The target is a bacterial 6-phospho 3-hexuloisomerase.

Target sequence: METSQYLSEVIKELQFVPQLISDTESEQLIHSIAAANKVFVAGAGRSGFMIRSLAMRLMHMGIQAYVVGETVTPGLSEGDLLIIGSGSGETKSLASMADKAKKLGASLALLTTSPESTIGKLADIIVKLPGAPKDPSNKNYQTIQPMGSLFEQTLLLYGDALVLRTMKLRKLTSESMYGQHANLE

Starting minibinder: SSLSIWELARVVRRALERGEPPAAIAYLRDHISDDNVGLWRIFVRMYRRKFSPAELAELDAILRRR

Structure prediction before any mutation:
């Protein structure tokens, strides 16, 4: 199988994702972002890259969005939202961060395959995403990809879909967002 | 036709920043609808420490009617 054929298989796996997404959970996440004073994102490994992509798009919409651990990141406080992207919901550094956020009085959202995880038990909002390597709950969710690749791809594409929905609710267009983009190129 | 959930949230958040919980509650009462009640439930939960127990009881009564 050539690279283009593997890409076709990856796309086929992703075609089942939309029917597994809860619009109720997604609207709760959007409402949390709208209510928050500041939004912070965190994730580990490839999930971290995907959740940082979401933070950038939130910033493009004029939302105060930050990546946890950046040098210029402001402090987390009451009225702020921490969004964690974690397939397992069990990453120890993220679980420690989630516990600290809750103790500071911030709200916690988790995008995960595992709502009943350690981080899931702390979260105020959970968006269940498909992509677990061994998810017996949906036979249409089989993957040829290694590790959490399908979850990570789902996390990226879900973030993009969330941005489109948020733009609609804020009555934004691609042109209006362009003016808020960094133009130092 | 109506204000976006971002516009509604911003007004109430700014009232709380000014230390004016009664103004935040009054604005919420005047703008709550079936279309935005989900926002207000989340907002009250996120900012609960900015309200007195009596003010939280008032907000709970407003939200229960939806």
């Amino acid at each position: 199988m050539e690279t283009s054929q593997y890409l076709s298989e990856v796309i086929k796996e992703l075609q089942f994702v939309p029917q597994l997404i809860s619009d109720t959970e997604s609207e709760q996440l959007i409402h949390s972002i709208a209510a928050a004073n500041k939004v912070f994102v965190a994730g580990a490994g490839r999930s971290g890259f995907m959740i940082r992509s979401l933070a950038m798009r939130l910033m493009h919409m004029g939302i105060q969005a930050y990546v946890v651990g950046e040098t210029v990141t402001p402090g987390l406080s009451e009225g702020d939202l921490l969004i964690i992207g974690s397939g397992s919901g069990e990453t120890k550094s993220l679980a420690s961060m989630a516990d600290k956020a809750k103790k500071l009085g911030a709200s916690l959202a988790l995008l995960t395959t595992s709502p009943e995880s350690t981080i899931g038990k702390l979260a105020d909002i959970i968006v269940k995403l498909p992509g677990a390597p061994k998810d017996p709950s949906n036979k249409n969710y089989q993957t040829i990809q290694p590790m959490g690749s399908l979850f990570e791809q789902t996390l990226l594409l879900y973030g993009d879909a969330l941005v489109l929905r948020t733009m609609k609710l804020r009555k934004l267009t691609s042109e209006s967002m362009y003016g808020q983009h960094a133009n130092l190129e | 036709s109506s204000l976006s959930i971002w516009e509604l949230a911003r007004v109430v958040r700014r009232a709380l920043e000014r230390g004016e919980p009664p103004a935040a509650i009054a604005y919420l009462r005047d703008h709550i609808s079936d279309d935005n009640v989900g926002l207000w439930r989340i907002f009250v939960r996120m900012y609960r420490r900015k309200f007195s127990p009596a003010e939280l009881a008032e907000l709970d009564a407003i939200l229960r009617r939806r």

All structures and binding outcomes here are computed predictions, not experimental measurements.

## Variant 1

The first variant carries Tyr47Trp + Lys50Asp. In its parent, the starting design, Tyr47 hydrogen-bonds to the backbone of target Ala35 and Gly79, while Lys50 grazes target Glu78. The pair greatly weakens the predicted association. No reliable bound arrangement emerges; perhaps the bulky indole fits poorly, or Glu78 repels the aspartate.

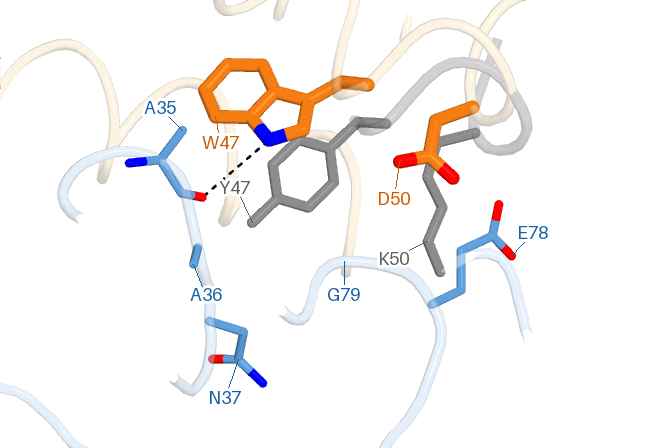
Tyr47Trp + Lys50Asp near target Ala35, Glu78 and Gly79, with old side chains gray, new ones orange and target residues blue. Throughout, dashed lines are the polar contacts of just the one model drawn; only those that persist from model to model count as bonds in the text.

## Variant 2

Ala9Val + Arg49Tyr replaces an alanine that skims target Ala34 and Ala35 and an arginine resting against target Glu78. This variant falls far short of the parent in predicted binding. Val9 meets Ala35 and Tyr49 hydrogen-bonds to the Glu78 backbone, so neither explains the loss directly. Binder Arg10 now lies near target Arg170, and their repulsion may contribute.

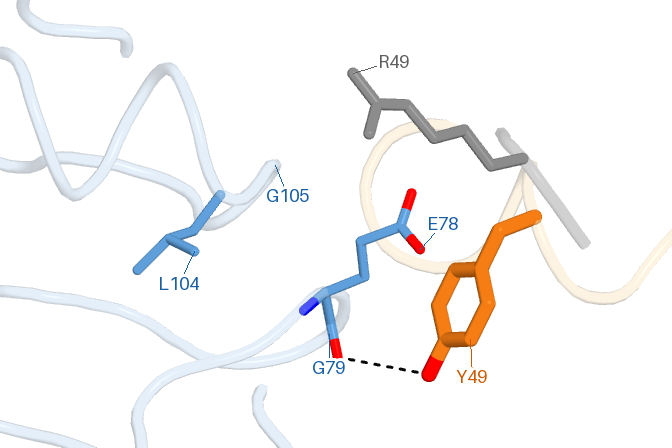
Arg49Tyr beside target Glu78, Gly79, Leu104 and Gly105.

## Variant 3

Two changes are made to the third helix: Met46Arg + Arg48Lys. Met46 nestles against target Ala35, Ala36 and Ser107, while Arg48 has no lasting target contact. The predicted outcome is a steep decline. The binder cannot be placed with confidence, possibly because a charged group suits the alanine-lined site poorly.

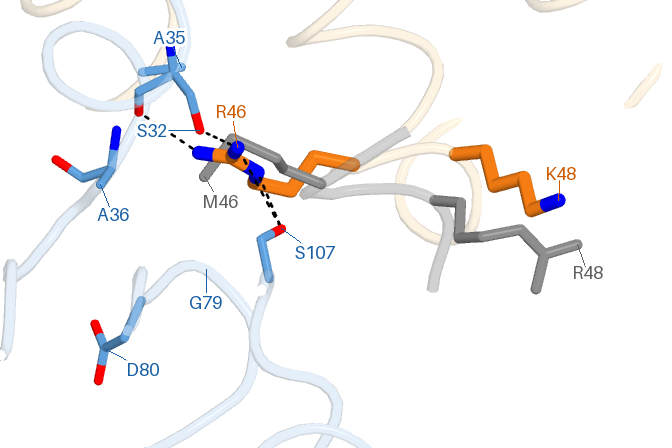
Met46Arg + Arg48Lys with target Ser32, Ala35, Ala36 and Ser107.

## Variant 4

Ile5Phe + Met46Ser alters the same methionine and an isoleucine touching target Ala34. The effect on predicted binding is a large reduction, with no dependable pose. Serine may leave methionine's space unfilled, and phenylalanine may crowd Ala34, but the two effects cannot be separated.

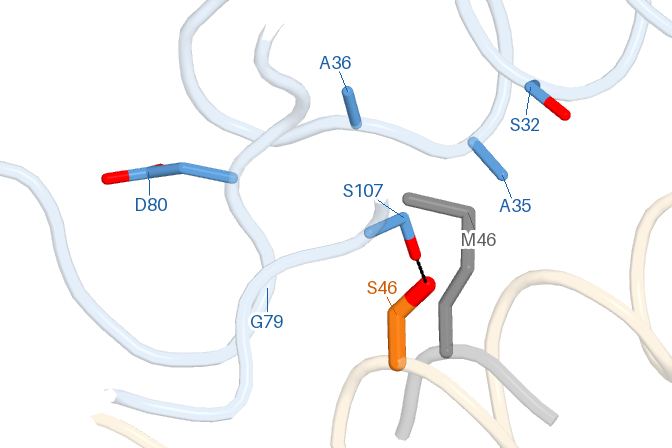
Met46Ser with target Ser32, Ala35, Ala36 and Ser107.

## Variant 5

Next comes Leu39Gly + Lys50Glu. Leu39 leans on target His31 and hydrogen-bonds to it through the binder backbone; Lys50 sits at the edge of target Glu78. The outcome is a heavy loss of predicted binding, and the complex is poorly defined. Glycine removes a nonpolar side chain and may loosen the helix, while glutamate may repel Glu78.

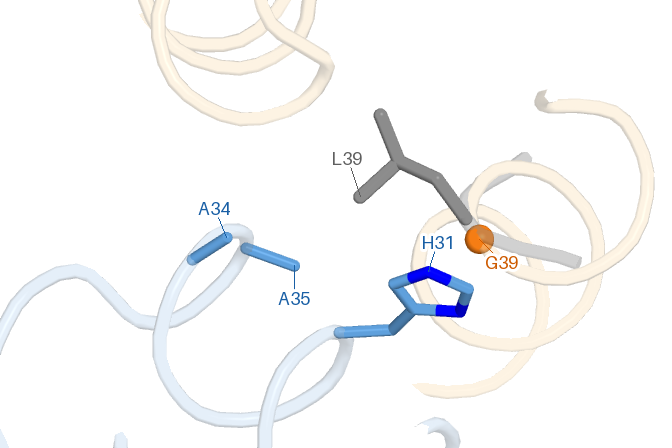
Leu39Gly laid onto the parent's pose, near target His31, Ala34 and Ala35.

## Variant 6

Ala9Leu + Arg13Glu changes the first helix. Ala9 lightly contacts target Ala34 and Ala35, while Arg13 hydrogen-bonds to their backbone and lies along target Ala36 and Asn37. With these changes, the modelled complex weakens sharply and has no settled geometry. Glutamate cannot donate hydrogen bonds to backbone carbonyls, a plausible cause, though leucine's bulk may also matter.

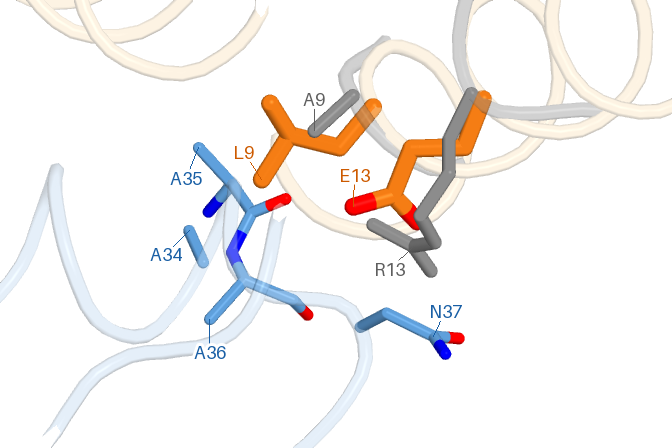
Ala9Leu + Arg13Glu laid onto the parent's pose, beside target Ala34 through Asn37.

## Variant 7

Arg13Ser + Phe43Ile replaces that backbone-binding arginine and a ring resting on target Ala35. Relative to the parent, the predicted association is far weaker. Ile43 keeps the Ala35 contact and binder Ala9 joins it, but Ser13 hardly reaches the target, and binder Tyr47 loses its bond to target Gly79. Serine is probably too short to replace arginine's hydrogen bonds.

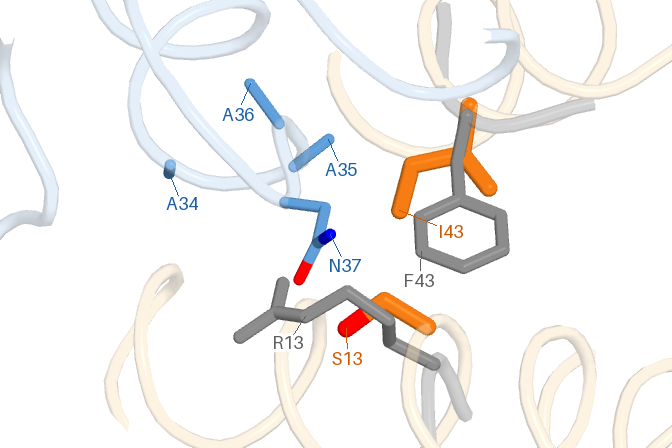
Arg13Ser + Phe43Ile beside target Ala34 through Asn37.

## Variant 8

Leu39Phe + Ile42Thr alters two residues that touch target His31, with Ile42 also reaching target Gln28 and Ser32. This variant outperforms the parent in predicted binding, and both changes carry forward.

Phe39 keeps the backbone hydrogen bond and spreads across target His31, Ala34 and Ala35, while Thr42 retains His31 and Ser32. Binder Ile5 gains contact with His31, and binder Trp6 loses target Ile33. Small alanine side chains plausibly leave room for a broad ring, and threonine may suit its polar neighbours, but neither change can be credited alone.

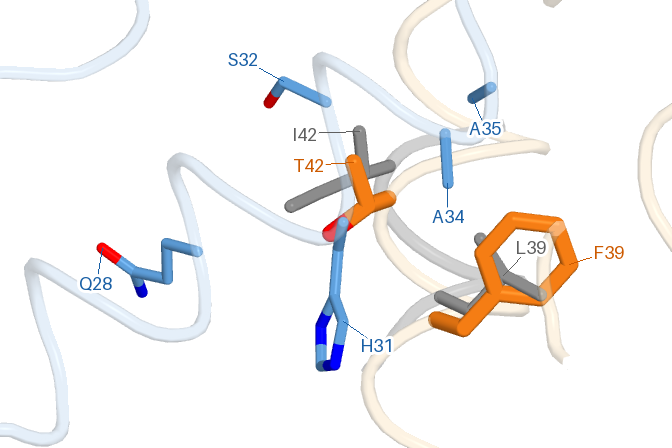
Leu39Phe + Ile42Thr with target Gln28, His31, Ser32, Ala34 and Ala35.

## Variant 9

The new parent receives Arg13Lys + Phe39Tyr. Its Arg13 hydrogen-bonds to the backbone of target Ala34, Ala35 and Ala36, and Phe39 covers target His31, Ala34 and Ala35. The predicted outcome is a decline.

Tyr39 keeps the ring's contacts, whereas Lys13 loses the Ala35 bond and arginine's packing. Binder Tyr47 gains a hydrogen bond to target Asn37, and binder Arg49 a salt bridge with target Glu78. These gains may be outweighed by lysine's sparser contacts or the cost of a hydroxyl near nonpolar surface.

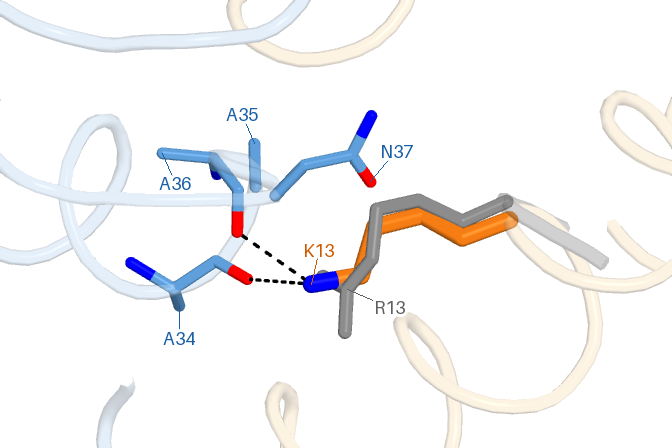
Arg13Lys beside target Ala34 through Asn37.

## Variant 10

Arg13Thr + Arg49Lys swaps the arginines that respectively hold the target backbone around Ala35 and touch target Glu78. Judged against the parent, the effect is a large reduction in predicted binding. The binder's placement is uncertain, but threonine, like serine, probably lacks the reach needed at position 13.

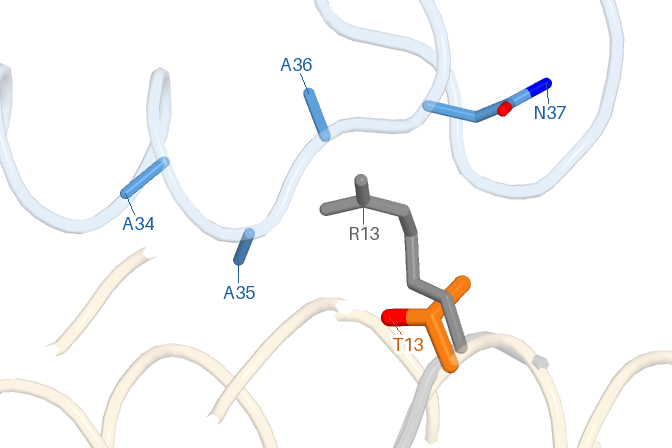
Arg13Thr laid onto the parent's pose, beside target Ala34 through Asn37.

## Variant 11

Ser4Asp + Arg13Asn changes the backbone-binding arginine and a loop serine that touches target Thr173 and hydrogen-bonds to it through the binder backbone. The result is a large predicted loss of binding. Asp4 forms a salt bridge with target Arg170, while Asn13 only rests against target Ala35. Asparagine can donate hydrogen bonds, but appears too short to do so here.

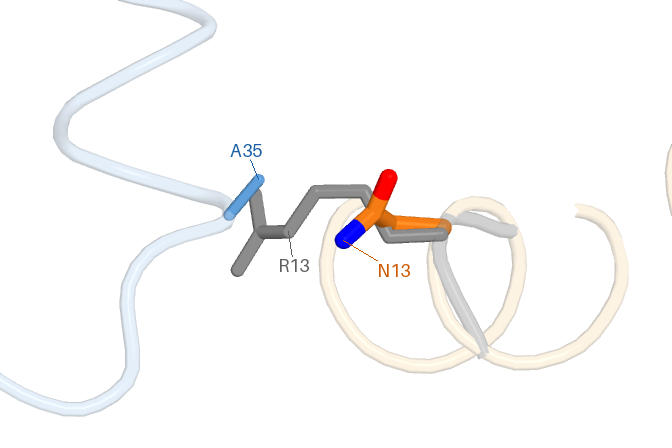
Arg13Asn near target Ala35, with the parent laid onto the variant's pose.

## Variant 12

In Tyr47Phe + Arg49Tyr, the outgoing tyrosine bonds to the backbone of target Ala35 and Gly79, and the arginine contacts target Glu78. Owing to this pair, the modelled complex weakens greatly. No trustworthy pose remains. Phenylalanine's lack of a hydrogen-bond donor is a plausible cause, although Arg49Tyr also features in the weak second variant.

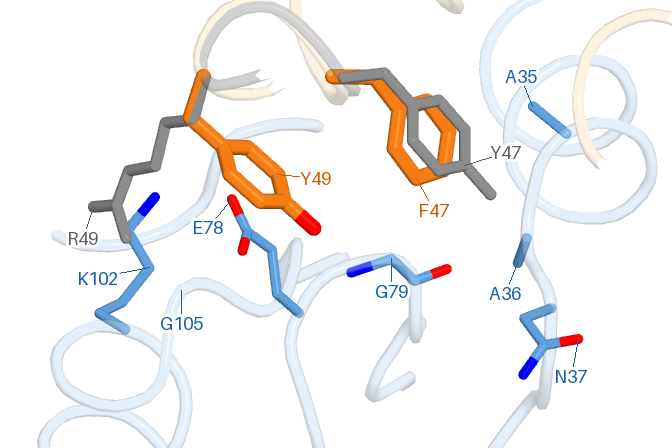
Tyr47Phe + Arg49Tyr laid onto the parent's pose, near target Ala35, Glu78 and Gly79.

## Variant 13

Ser2Asp + Arg13Lys replaces a serine that brushes target Thr173 and the arginine bonded to target Ala34 through Ala36. The predicted association is essentially unaltered, and the parent stays.

Asp2 grazes target Lys171, Lys13 bonds to the Ala36 backbone, and binder Tyr47 gains a bond to target Asn37. Another long, positive donor thus seems tolerable at position 13. That casts suspicion on Phe39Tyr in variant 9, unless Asp2 is compensating here.

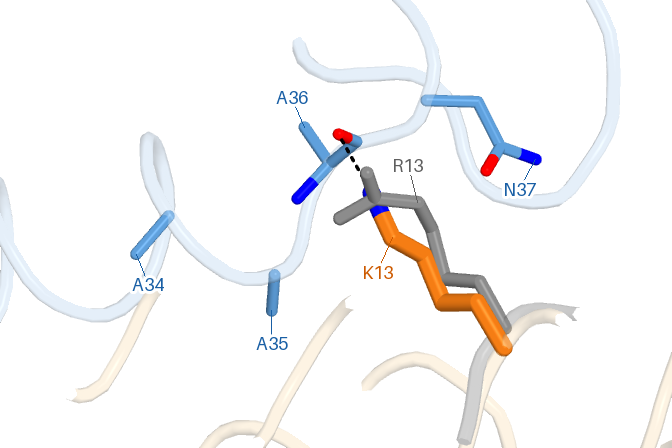
Arg13Lys with target Ala34, Ala35, Ala36 and Asn37.

## Variant 14

Ser4Asp + Tyr47His replaces the serine at target Thr173 and the tyrosine bridging target Ala35 and Gly79. This variant is predicted to bind better than the parent and takes its place.

His47 keeps the Ala35 backbone bond and touches Gly79 without bonding to it. Asp4 only skims target Leu169 and Arg170, and binder Arg13 loses its Ala35 bond and its packing against target Ala36. These contacts do not explain the gain. A compact ring that still donates a hydrogen bond may fit well, or aspartate may benefit from Arg170's nearby charge.

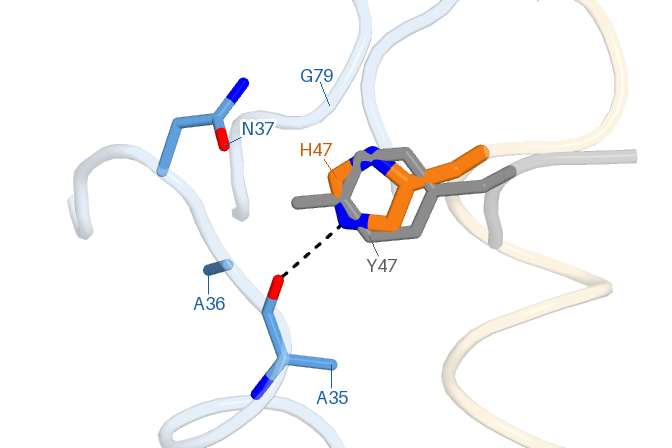
Tyr47His with target Ala35, Ala36, Asn37 and Gly79.

## Variant 15

Ala23Gly + Leu59Ala trims residues in the second and fourth helices, neither in steady contact with the target. The predicted outcome is no real change, and the parent is kept. The new residues also stay off the interface, which probably explains the tolerance.

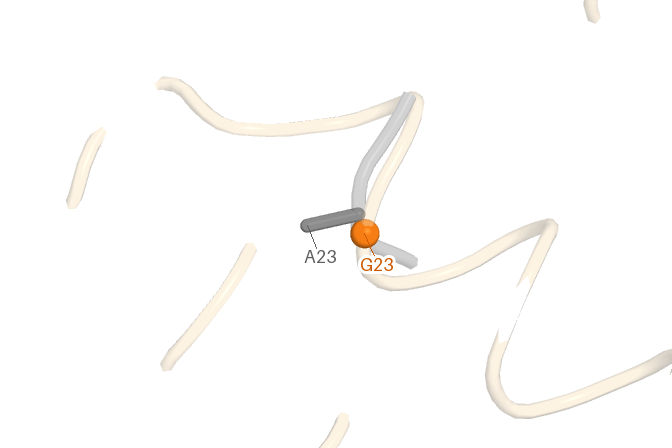
Ala23Gly, with no target residue close enough to draw.

## Variant 16

Arg45Ile + Met46Asn replaces an arginine loosely touching target Ser32, Ser107, Asp124 and Ile125, and the methionine seated among target Ser32, Ala35, Ala36 and Ser107. The effect on predicted binding is a large reduction. Ile45 makes no lasting contact, and Asn46 offers only a hydrogen bond to Ser107, probably a poor trade for methionine's nonpolar packing.

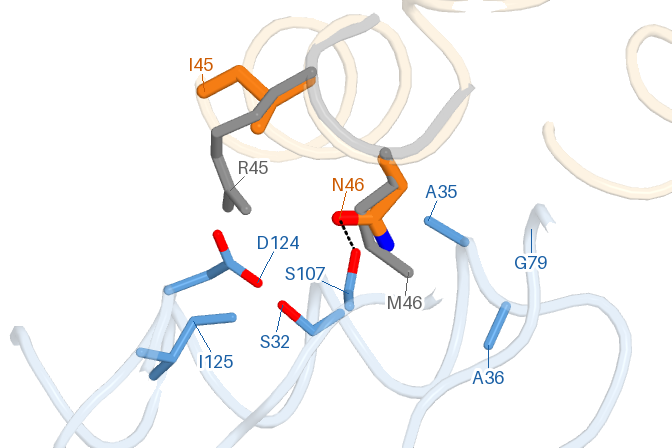
Arg45Ile + Met46Asn with target Ser32, Ala35, Ser107, Asp124 and Ile125.

## The final design

The best design is variant 14, which carries Ser4Asp + Leu39Phe + Ile42Thr + Tyr47His. Its interface is confidently modelled, and its predicted binding is far better than the starting design's.

Final sequence: SSLDIWELARVVRRALERGEPPAAIAYLRDHISDDNVGFWRTFVRMHRRKFSPAELAELDAILRRR

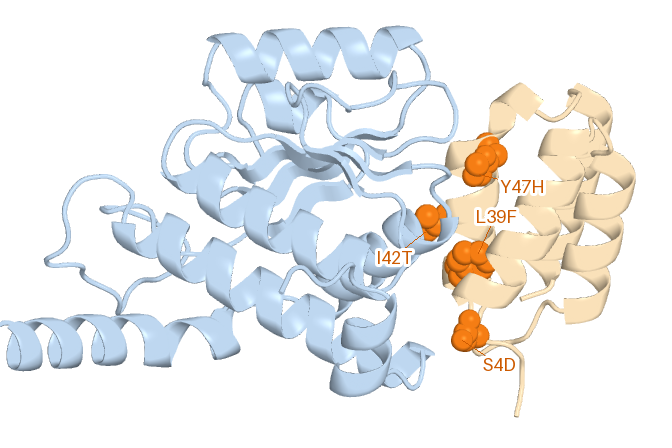
The final complex, with the target pale blue, the binder pale orange and side chains that differ from the start as orange spheres.

The predictions favor a binder that covers the target helix from Ile30 to Ala35 with nonpolar side chains and donates hydrogen bonds to the backbone at its end. On the binder's first helix, Ile5 meets target His31 and Ala34, and Trp6, never varied, reaches target Ile30, Ala34, Ile63, Thr166 and Arg170. Position 13 appears to need a long, positive donor: arginine, or possibly lysine.

On the binder's third helix, the favored set is an aromatic Phe39 with a small, polar Thr42 over target His31, nonpolar Phe43 and Met46 around target Ala35, and a compact donor ring such as histidine at 47. Binder Arg49 borders target Glu78.

Because every change came paired, the cautions are inferences. The predictions argue against short or acidic residues at binder position 13, glycine and perhaps tyrosine at 39, polar or charged residues at 46, phenylalanine or tryptophan at 47, tyrosine at 49, and acidic residues at 50.